A tryptophan stands near the end of one helix in the target, a DRBM domain-containing protein from Polyporales fungi. Just beyond it, the chain turns through a short loop into a strand. The binder is a 64-residue miniprotein with two helices joined by a loop. Every structure and outcome described here is a computational prediction, and none comes from an assay.

Target sequence: MAFPAAPPGTANSFFDRTGTHRFENPDHGGRKYLPQVNEWSVGTITWVCERSGGFDHLPQWDAYPVWRGEELKQFHASGQSKQRAKEDAAKKMATSGHC

Starting binder: LSRAELRREFQRRKFGKEKRLYERRVGAGEGISYAAFLRNFRQMVEDYVDGVEEERAERRAAAA

Modelled complex:
């Protein structure tokens, strides 16, 4: 599940990074976090999103990002739609301090 | 706007900007393939469209 060792001088895990990216705050009129995280990632994120339960009228969706092959389940979130689950997971990733 | 129209609007507005960002990262030595960039951009397009439709649905439900 983890990638092979990174080249010398680079972090091996997302959590080894010191984040430098400044996200807009949606609460202050900024964009939501999901579009910003996707923009920041430039091809390094795949979103896993799966129906985990519920009924058709009250579904439960789970989502988490996979960054450079590293499953970041620490940022897992759930919601009644794929979009809500992904947006909440993106918020956790964006506010983690490692982007 | 329909989904197709939202996709075209976003693609027209954002594709050039995102491609330039990608090119800068490749020029700085990041090993990001163009195919991976395109997959990410397609994901951004669908996320944008889904977000617009979900927000519209939420506003309609709140107004009812």

Each candidate is made from, and compared with, the baseline: the best design so far. The starting binder has no reliably predicted position on the target.

## Candidate 1: Asp50His, Glu58Arg

The binder with Asp50His and Glu58Arg is predicted to be a weaker hit than the baseline. Both mutations remove negative charge from its second helix. Neither version docks convincingly, so contacts cannot explain the difference.

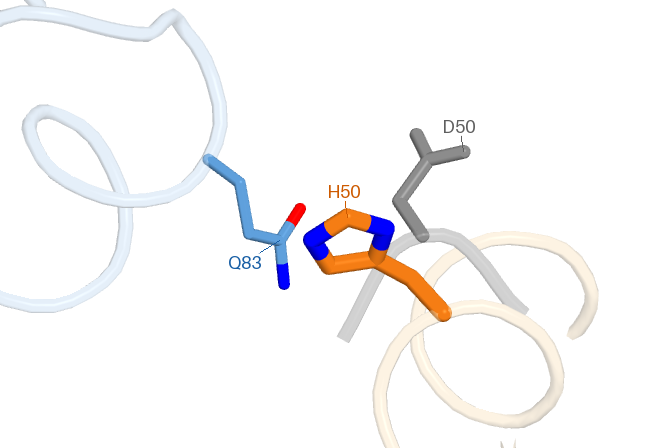
Asp50His near target Gln83, with the old side chain gray, the new one orange and target residues blue. Dashes in these pictures mark polar contacts in a single prediction; only those that persist from model to model count as bonds in the text.

## Candidate 2: Glu18Gln

Carrying Glu18Gln, the binder is expected to attach far more firmly. A credible complex appears, in which Gln18, on the first helix, rests against target Glu39 and hydrogen-bonds to its backbone. Glutamine has the reach of glutamate but is neutral and can donate hydrogen bonds, which probably suits this acidic neighbor. The mutation enters the baseline.

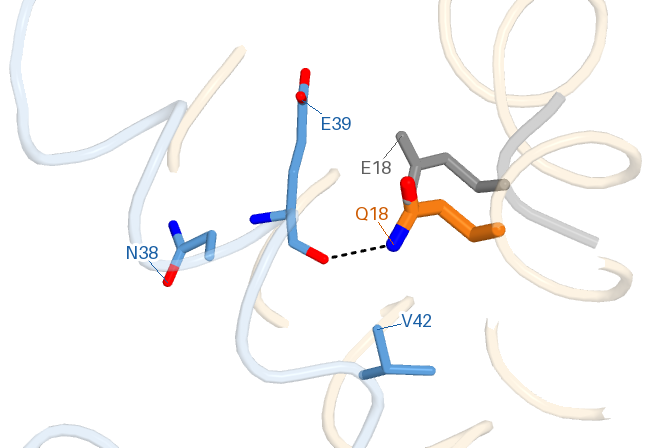
Glu18Gln with target Asn38, Glu39 and Val42.

## Candidate 3: Arg25Leu

Arg25Leu greatly reduces predicted target engagement. Arg25, on the first helix, lies against target Val42 and hydrogen-bonds to the backbone of target Trp40. Leucine keeps the packing, but its hydrocarbon side chain cannot make the bond. Binder Tyr22 also leaves target Val42, and binder Asp50 leaves target Gln83.

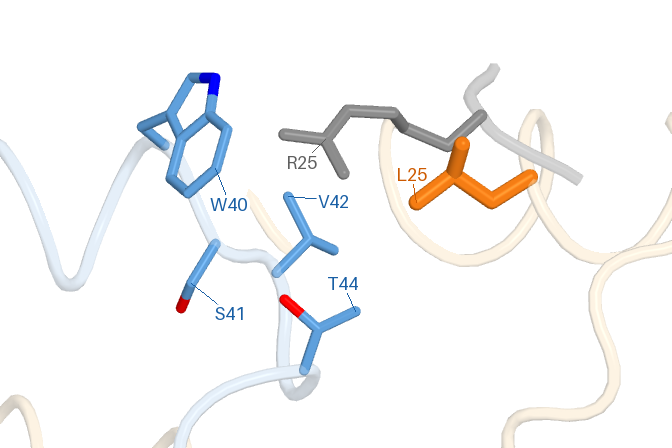
Arg25Leu with target Trp40, Ser41, Val42 and Thr44.

## Candidate 4: Phe10Tyr, Asn40Gln

Relative to the baseline, the design with Phe10Tyr and Asn40Gln is predicted to bind better. On the first helix, Phe10 has no lasting contact, whereas Tyr10, with its added hydroxyl, hydrogen-bonds to target Glu39. On the second, the longer Gln40 keeps asparagine's bonds to target Ser41 and the Gly43 backbone, gives up packing on Val42, and reaches the Asn38 backbone. Either mutation could account for the gain, and both are carried forward.

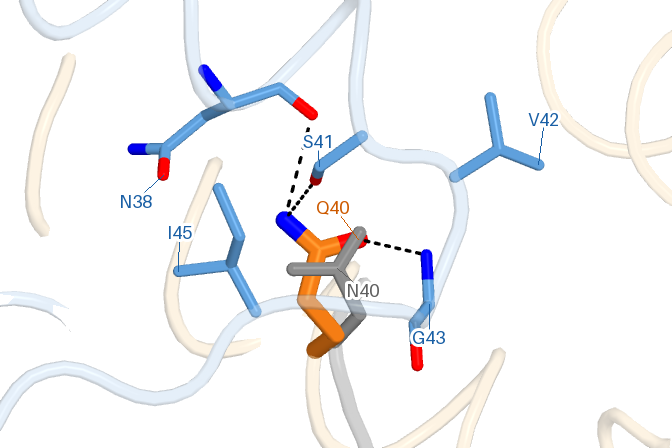
Asn40Gln with target Asn38, Ser41, Val42, Gly43 and Ile45.

## Candidate 5: Tyr10Phe, Gln40Ser, Asp47Glu, Glu54Ile

Together, Tyr10Phe, Gln40Ser, Asp47Glu and Glu54Ile give a much weaker predicted hit. Phe10 loses the bond to target Glu39, and the short Ser40 no longer reaches target Asn38 or Ser41. Along the second helix, Glu47 preserves aspartate's salt bridge to target Lys86, but its backbone stops bonding to target Gln83. Ile54 cannot replace glutamate's bond to target Ser81. The cost may be spread across these polar losses.

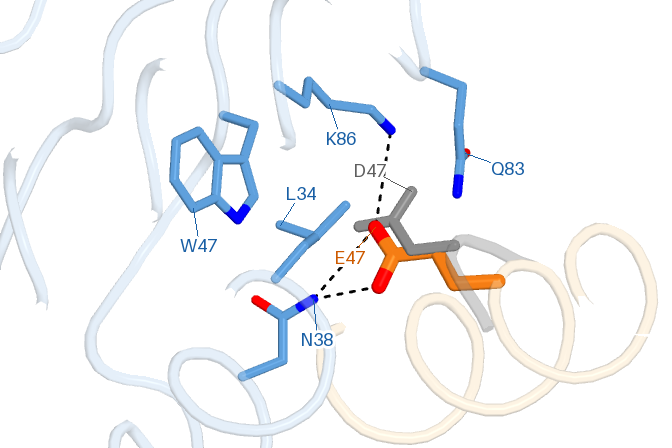
Asp47Glu with target Leu34, Asn38, Trp47, Gln83 and Lys86.

## Candidate 6: Arg25Leu, Glu58Arg

With Arg25Leu and Glu58Arg, the binder is modelled to attach much less firmly. Arg25 now bonds to the backbones of target Trp40 and Ser41, while leucine only grazes the adjoining loop. Binder Lys14 and Gln18 also lose their polar links to target Glu39, and new packing elsewhere apparently fails to compensate. Either residue at binder position 58 merely brushes target Arg84.

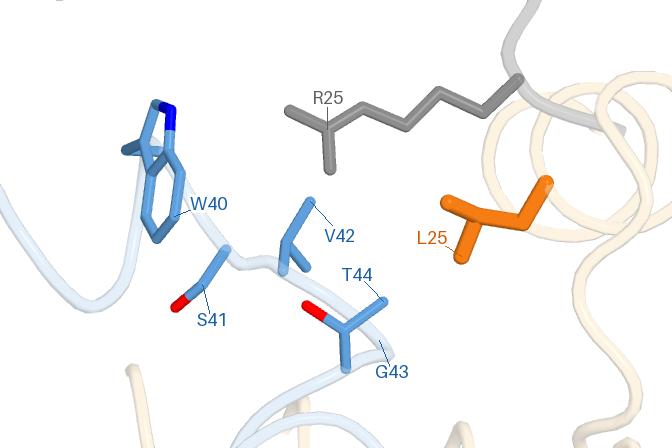
Arg25Leu with target residues Trp40 through Thr44.

## Candidate 7: Leu21Met, Glu30Lys, Ile32Arg, Asp47Ser

Leu21Met, Glu30Lys, Ile32Arg and Asp47Ser sharply reduce computed engagement, leaving no dependable complex. In the baseline, Leu21 covers target Val42. From the binder's loop, Glu30 pairs with target Arg68, and Ile32 lies on target Gly43 and Thr44. Reversing a charge, charging a nonpolar contact and removing the partner of target Lys86 could each do harm.

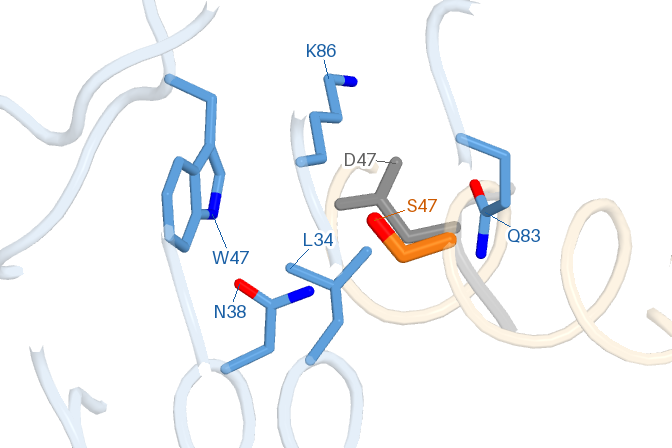
Asp47Ser, overlaid on the baseline pose, with target Leu34, Asn38, Trp47, Gln83 and Lys86.

## Candidate 8: Gln18Asn, Leu21Ile, Ala36Glu, Gln40Lys

The combination of Gln18Asn, Leu21Ile, Ala36Glu and Gln40Lys is expected to bind far worse than the baseline. The shorter Asn18 leaves target Glu39 for Val42, which Ile21 still covers. Glu36 loses alanine's faint contact with target Gly43. Lys40 trades glutamine's hydrogen bonds for others to target Thr46 and the Ile45 backbone. These bonds, and a new salt bridge from binder Glu58 to target Arg84, seem poor substitutes for the grip on the helix end.

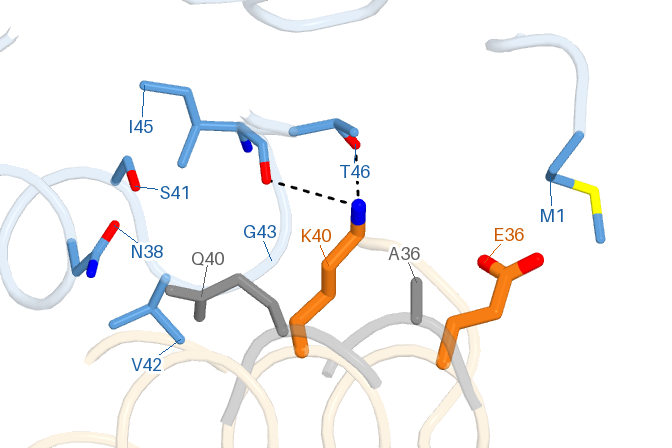
Gln40Lys and Ala36Glu with target residues including Asn38, Ser41, Gly43, Ile45 and Thr46.

## Candidate 9: Tyr22Phe, Arg56Glu

The binder with Tyr22Phe and Arg56Glu is a comparable predicted hit to the baseline. On the first helix, Phe22 sits more fully on target Val42 than tyrosine does, while binder position 56 makes no lasting contact with either charge. Neither mutation is kept.

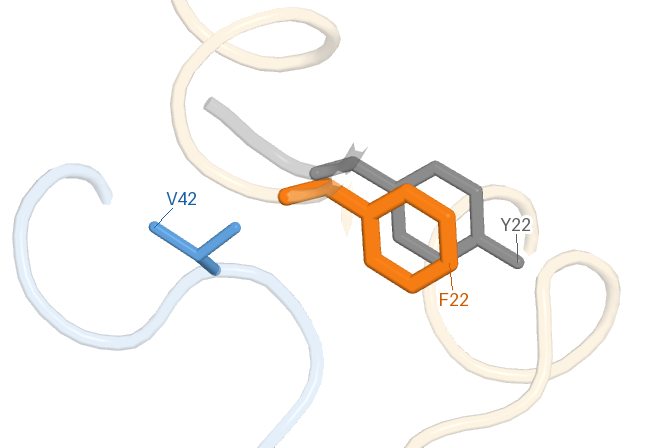
Tyr22Phe beside target Val42.

## Candidate 10: Arg25Leu

Carrying Arg25Leu alone, the current binder is expected to attach far less firmly. The bonds to the target Trp40 and Ser41 backbones disappear, and leucine just skims the loop beyond. Binder Gln18 and Ile32 also lose contacts, suggesting that arginine holds its neighbors in register. Backbone carbonyls at the end of a helix often lack partners, and arginine is well built to donate hydrogen bonds to them.

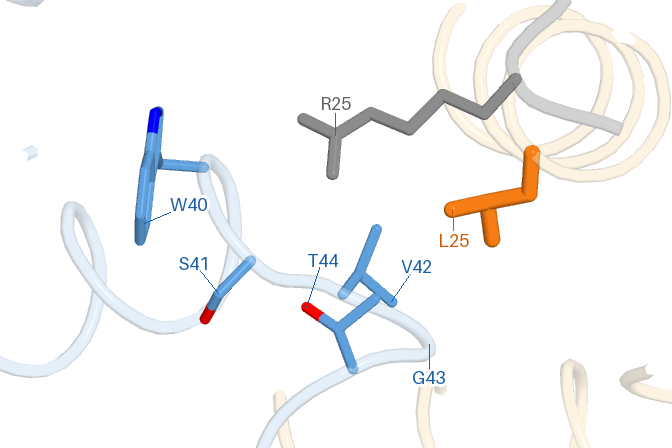
Arg25Leu with target Trp40, Ser41, Val42, Gly43 and Thr44.

## Candidate 11: Met44Phe, Asp47Gln, Glu55Ala, Glu58Asn

Modelled engagement falls steeply with Met44Phe, Asp47Gln, Glu55Ala and Glu58Asn, all on the second helix. No reliable docking remains. The flexible Met44 normally fits against target Asn38 and Glu39, where a rigid ring may not, and neutral Gln47 cannot form a salt bridge. Glu55 and Glu58 contact the target only faintly in the baseline, making them less likely causes.

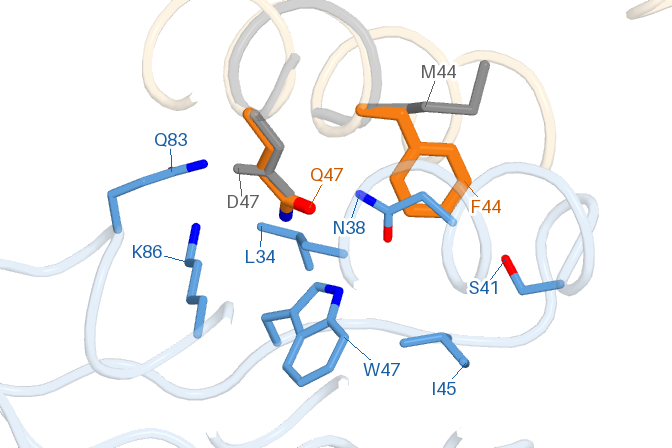
Asp47Gln and Met44Phe, overlaid on the baseline pose, with target residues including Leu34, Asn38, Gln83 and Lys86.

## Candidate 12: Arg25Tyr, Met44Lys

Against the baseline, the design with Arg25Tyr and Met44Lys is predicted to bind much worse, and its placement becomes uncertain. Tyrosine is unlikely to reproduce arginine's bonds to the target backbone, while lysine puts a charge where methionine packs against target Asn38 and Glu39. Their separate effects are unknown.

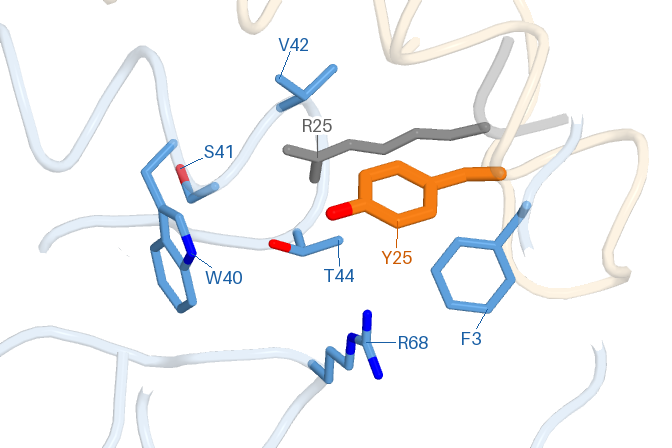
Arg25Tyr with target residues including Trp40, Ser41, Val42 and Arg68.

## Candidate 13: Gly51Ser

The binder with Gly51Ser is predicted to be a far weaker hit. Gly51, on the second helix, only brushes target Gln83. Serine also grazes target Lys32, Pro35 and Glu87 without forming a hydrogen bond. Binder Glu54 comes off target Gln83 and gains a salt bridge to target Arg84. Even a small side chain here may hinder the helix's close approach.

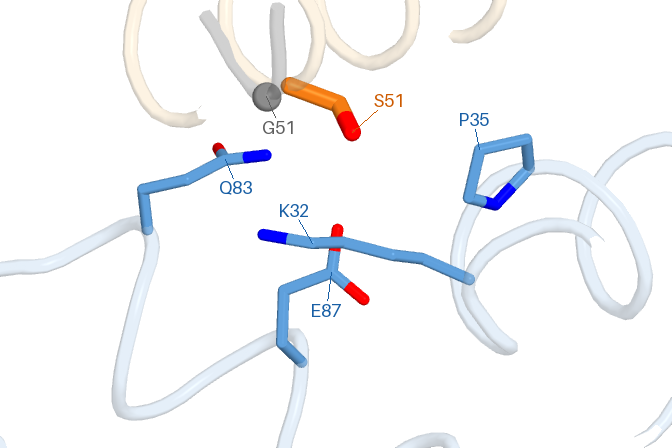
Gly51Ser with target Lys32, Pro35, Gln83 and Glu87.

## Candidate 14: Leu6Arg, Lys17Glu, Tyr22Phe, Arg42His

Carrying Leu6Arg, Lys17Glu, Tyr22Phe and Arg42His, the binder is computed to attach more firmly. The contacts do not explain why. Binder positions 6 and 42 make no lasting contact before or after, and Phe22 only grazes target Val42, as tyrosine does. Glu17, on the first helix, even brings a like charge near target Glu39. All four mutations join the baseline.

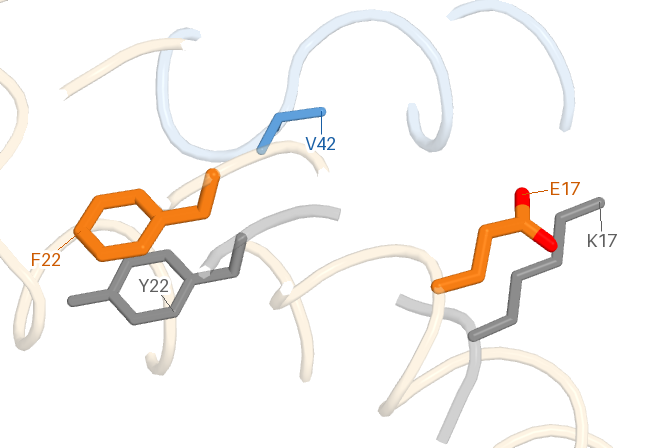
Tyr22Phe and Lys17Glu, with target Val42.

## Candidate 15: Arg25Leu, Ala35Ser

Arg25Leu with Ala35Ser strongly reduces predicted engagement, and the binder has no well-defined position. Ala35, on the second helix, has no regular target partner. Losing arginine's bonds to the target backbone is the likelier cause, since Arg25Leu alone is already costly in earlier baselines.

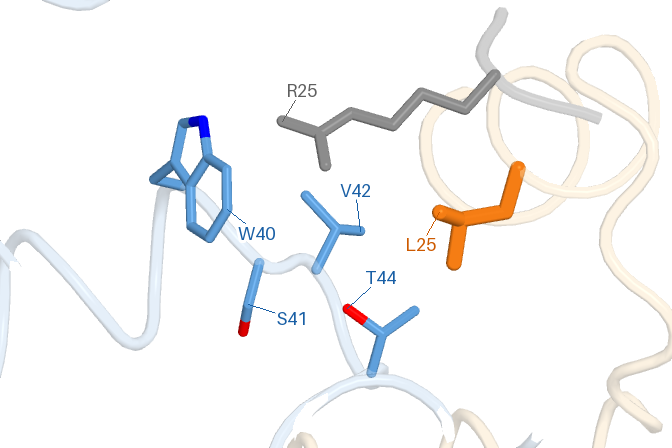
Arg25Leu with target Trp40, Ser41, Val42 and Thr44.

## Candidate 16: Asp47Arg

Relative to the baseline, the design with Asp47Arg is expected to bind far worse, with no trustworthy complex. Asp47 packs on target Leu34, hydrogen-bonds to target Asn38 and Gln83, and pairs with target Lys86. Arginine would bring bulk and positive charge against that lysine. Because even glutamate appears in a poorer candidate, size may matter alongside charge, although only arginine is tested alone.

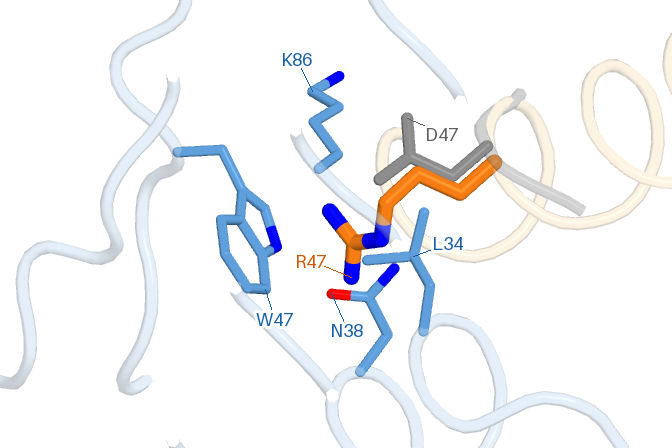
Asp47Arg, overlaid on the baseline pose, with target Leu34, Asn38, Trp47 and Lys86.

## Candidate 17: Arg25Ile, Glu30Ile, Ile32Asn, Ala36Gln

The binder with Arg25Ile, Glu30Ile, Ile32Asn and Ala36Gln is a much weaker predicted hit, and it shifts on the target. Ile25 cannot bond to the target backbone, and polar Asn32 abandons target Gly43 and Thr44. Binder position 30 still grazes target Thr44, while Gln36 loses a marginal contact. Binder Lys14 and Gln18 also lift off target Glu39, consistent with a loosened hold on the adjacent loop.

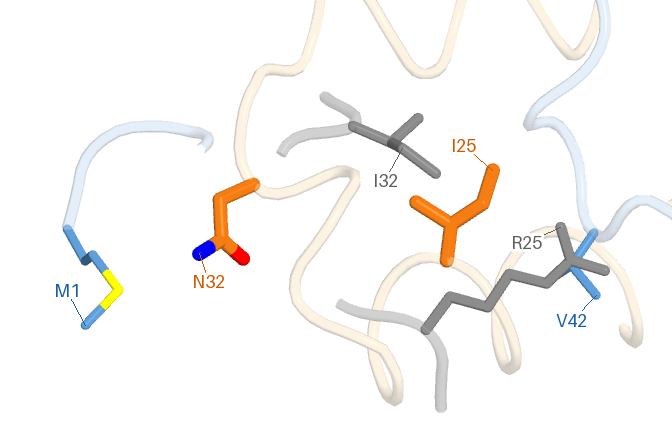
Arg25Ile and Ile32Asn, with the old binder overlaid on the new pose, and target Met1 and Val42.

## Candidate 18: Gly27Ala, Arg56Glu

With Gly27Ala and Arg56Glu, the binder is expected to attach about as firmly as the baseline. Neither position, on the first and second helices respectively, makes a lasting target contact before or after, which may explain the tolerance. The baseline stands.

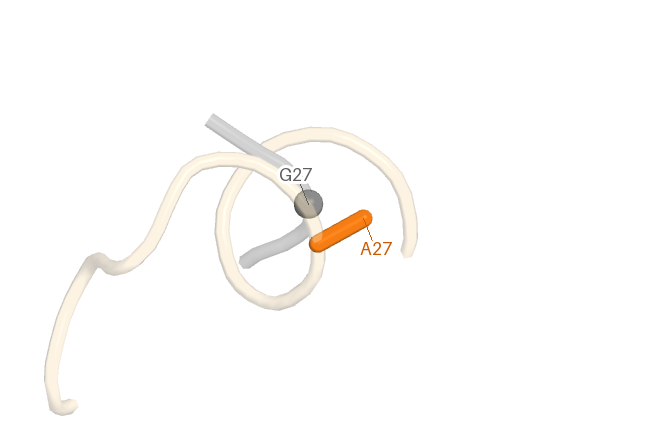
Gly27Ala, with no target residue close enough to be drawn.

## The resulting design

Candidate 14 is the best design overall, with a confidently modelled interface and far better predicted binding than the start. It carries Leu6Arg, Phe10Tyr, Lys17Glu, Glu18Gln, Tyr22Phe, Asn40Gln and Arg42His.

Its sequence: LSRAERRREYQRRKFGEQKRLFERRVGAGEGISYAAFLRQFHQMVEDYVDGVEEERAERRAAAA

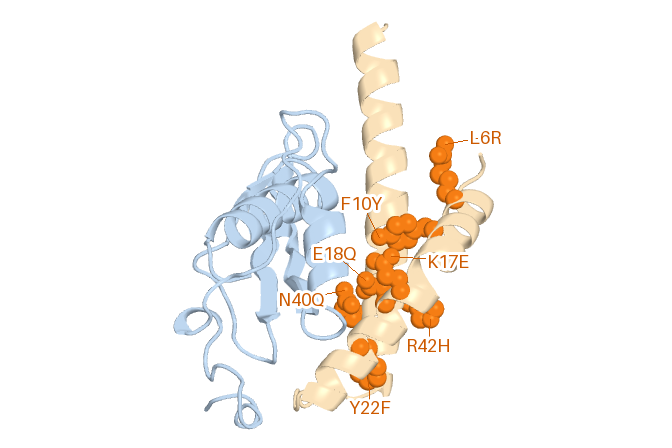
The whole complex, with the target pale blue, the binder pale orange and side chains that differ from the start as orange spheres.

## What the target wants

The predictions favor hydrogen-bond donors around the end of the target's Trp40 helix. Single mutations give the clearest support for neutral glutamine at binder position 18, facing target Glu39, and arginine at 25, reaching the target Trp40 and Ser41 backbones. Binder Tyr10, Lys14 and Gln40 extend this polar network, though their individual contributions are not isolated.

Nonpolar side chains supply the packing: binder Leu21 and Phe37 on target Val42, Ile32 on target Gly43 and Thr44, and Met44 on target Asn38 and Glu39. Farther along the second helix, the models favor a short acid at binder position 47 for target Lys86, glycine at 51, and Glu54 bonding to target Ser81.

The changes to avoid, by these predictions, are an acid at binder position 18, a hydrophobic replacement at 25, a positive charge at 47 and even a small side chain at 51.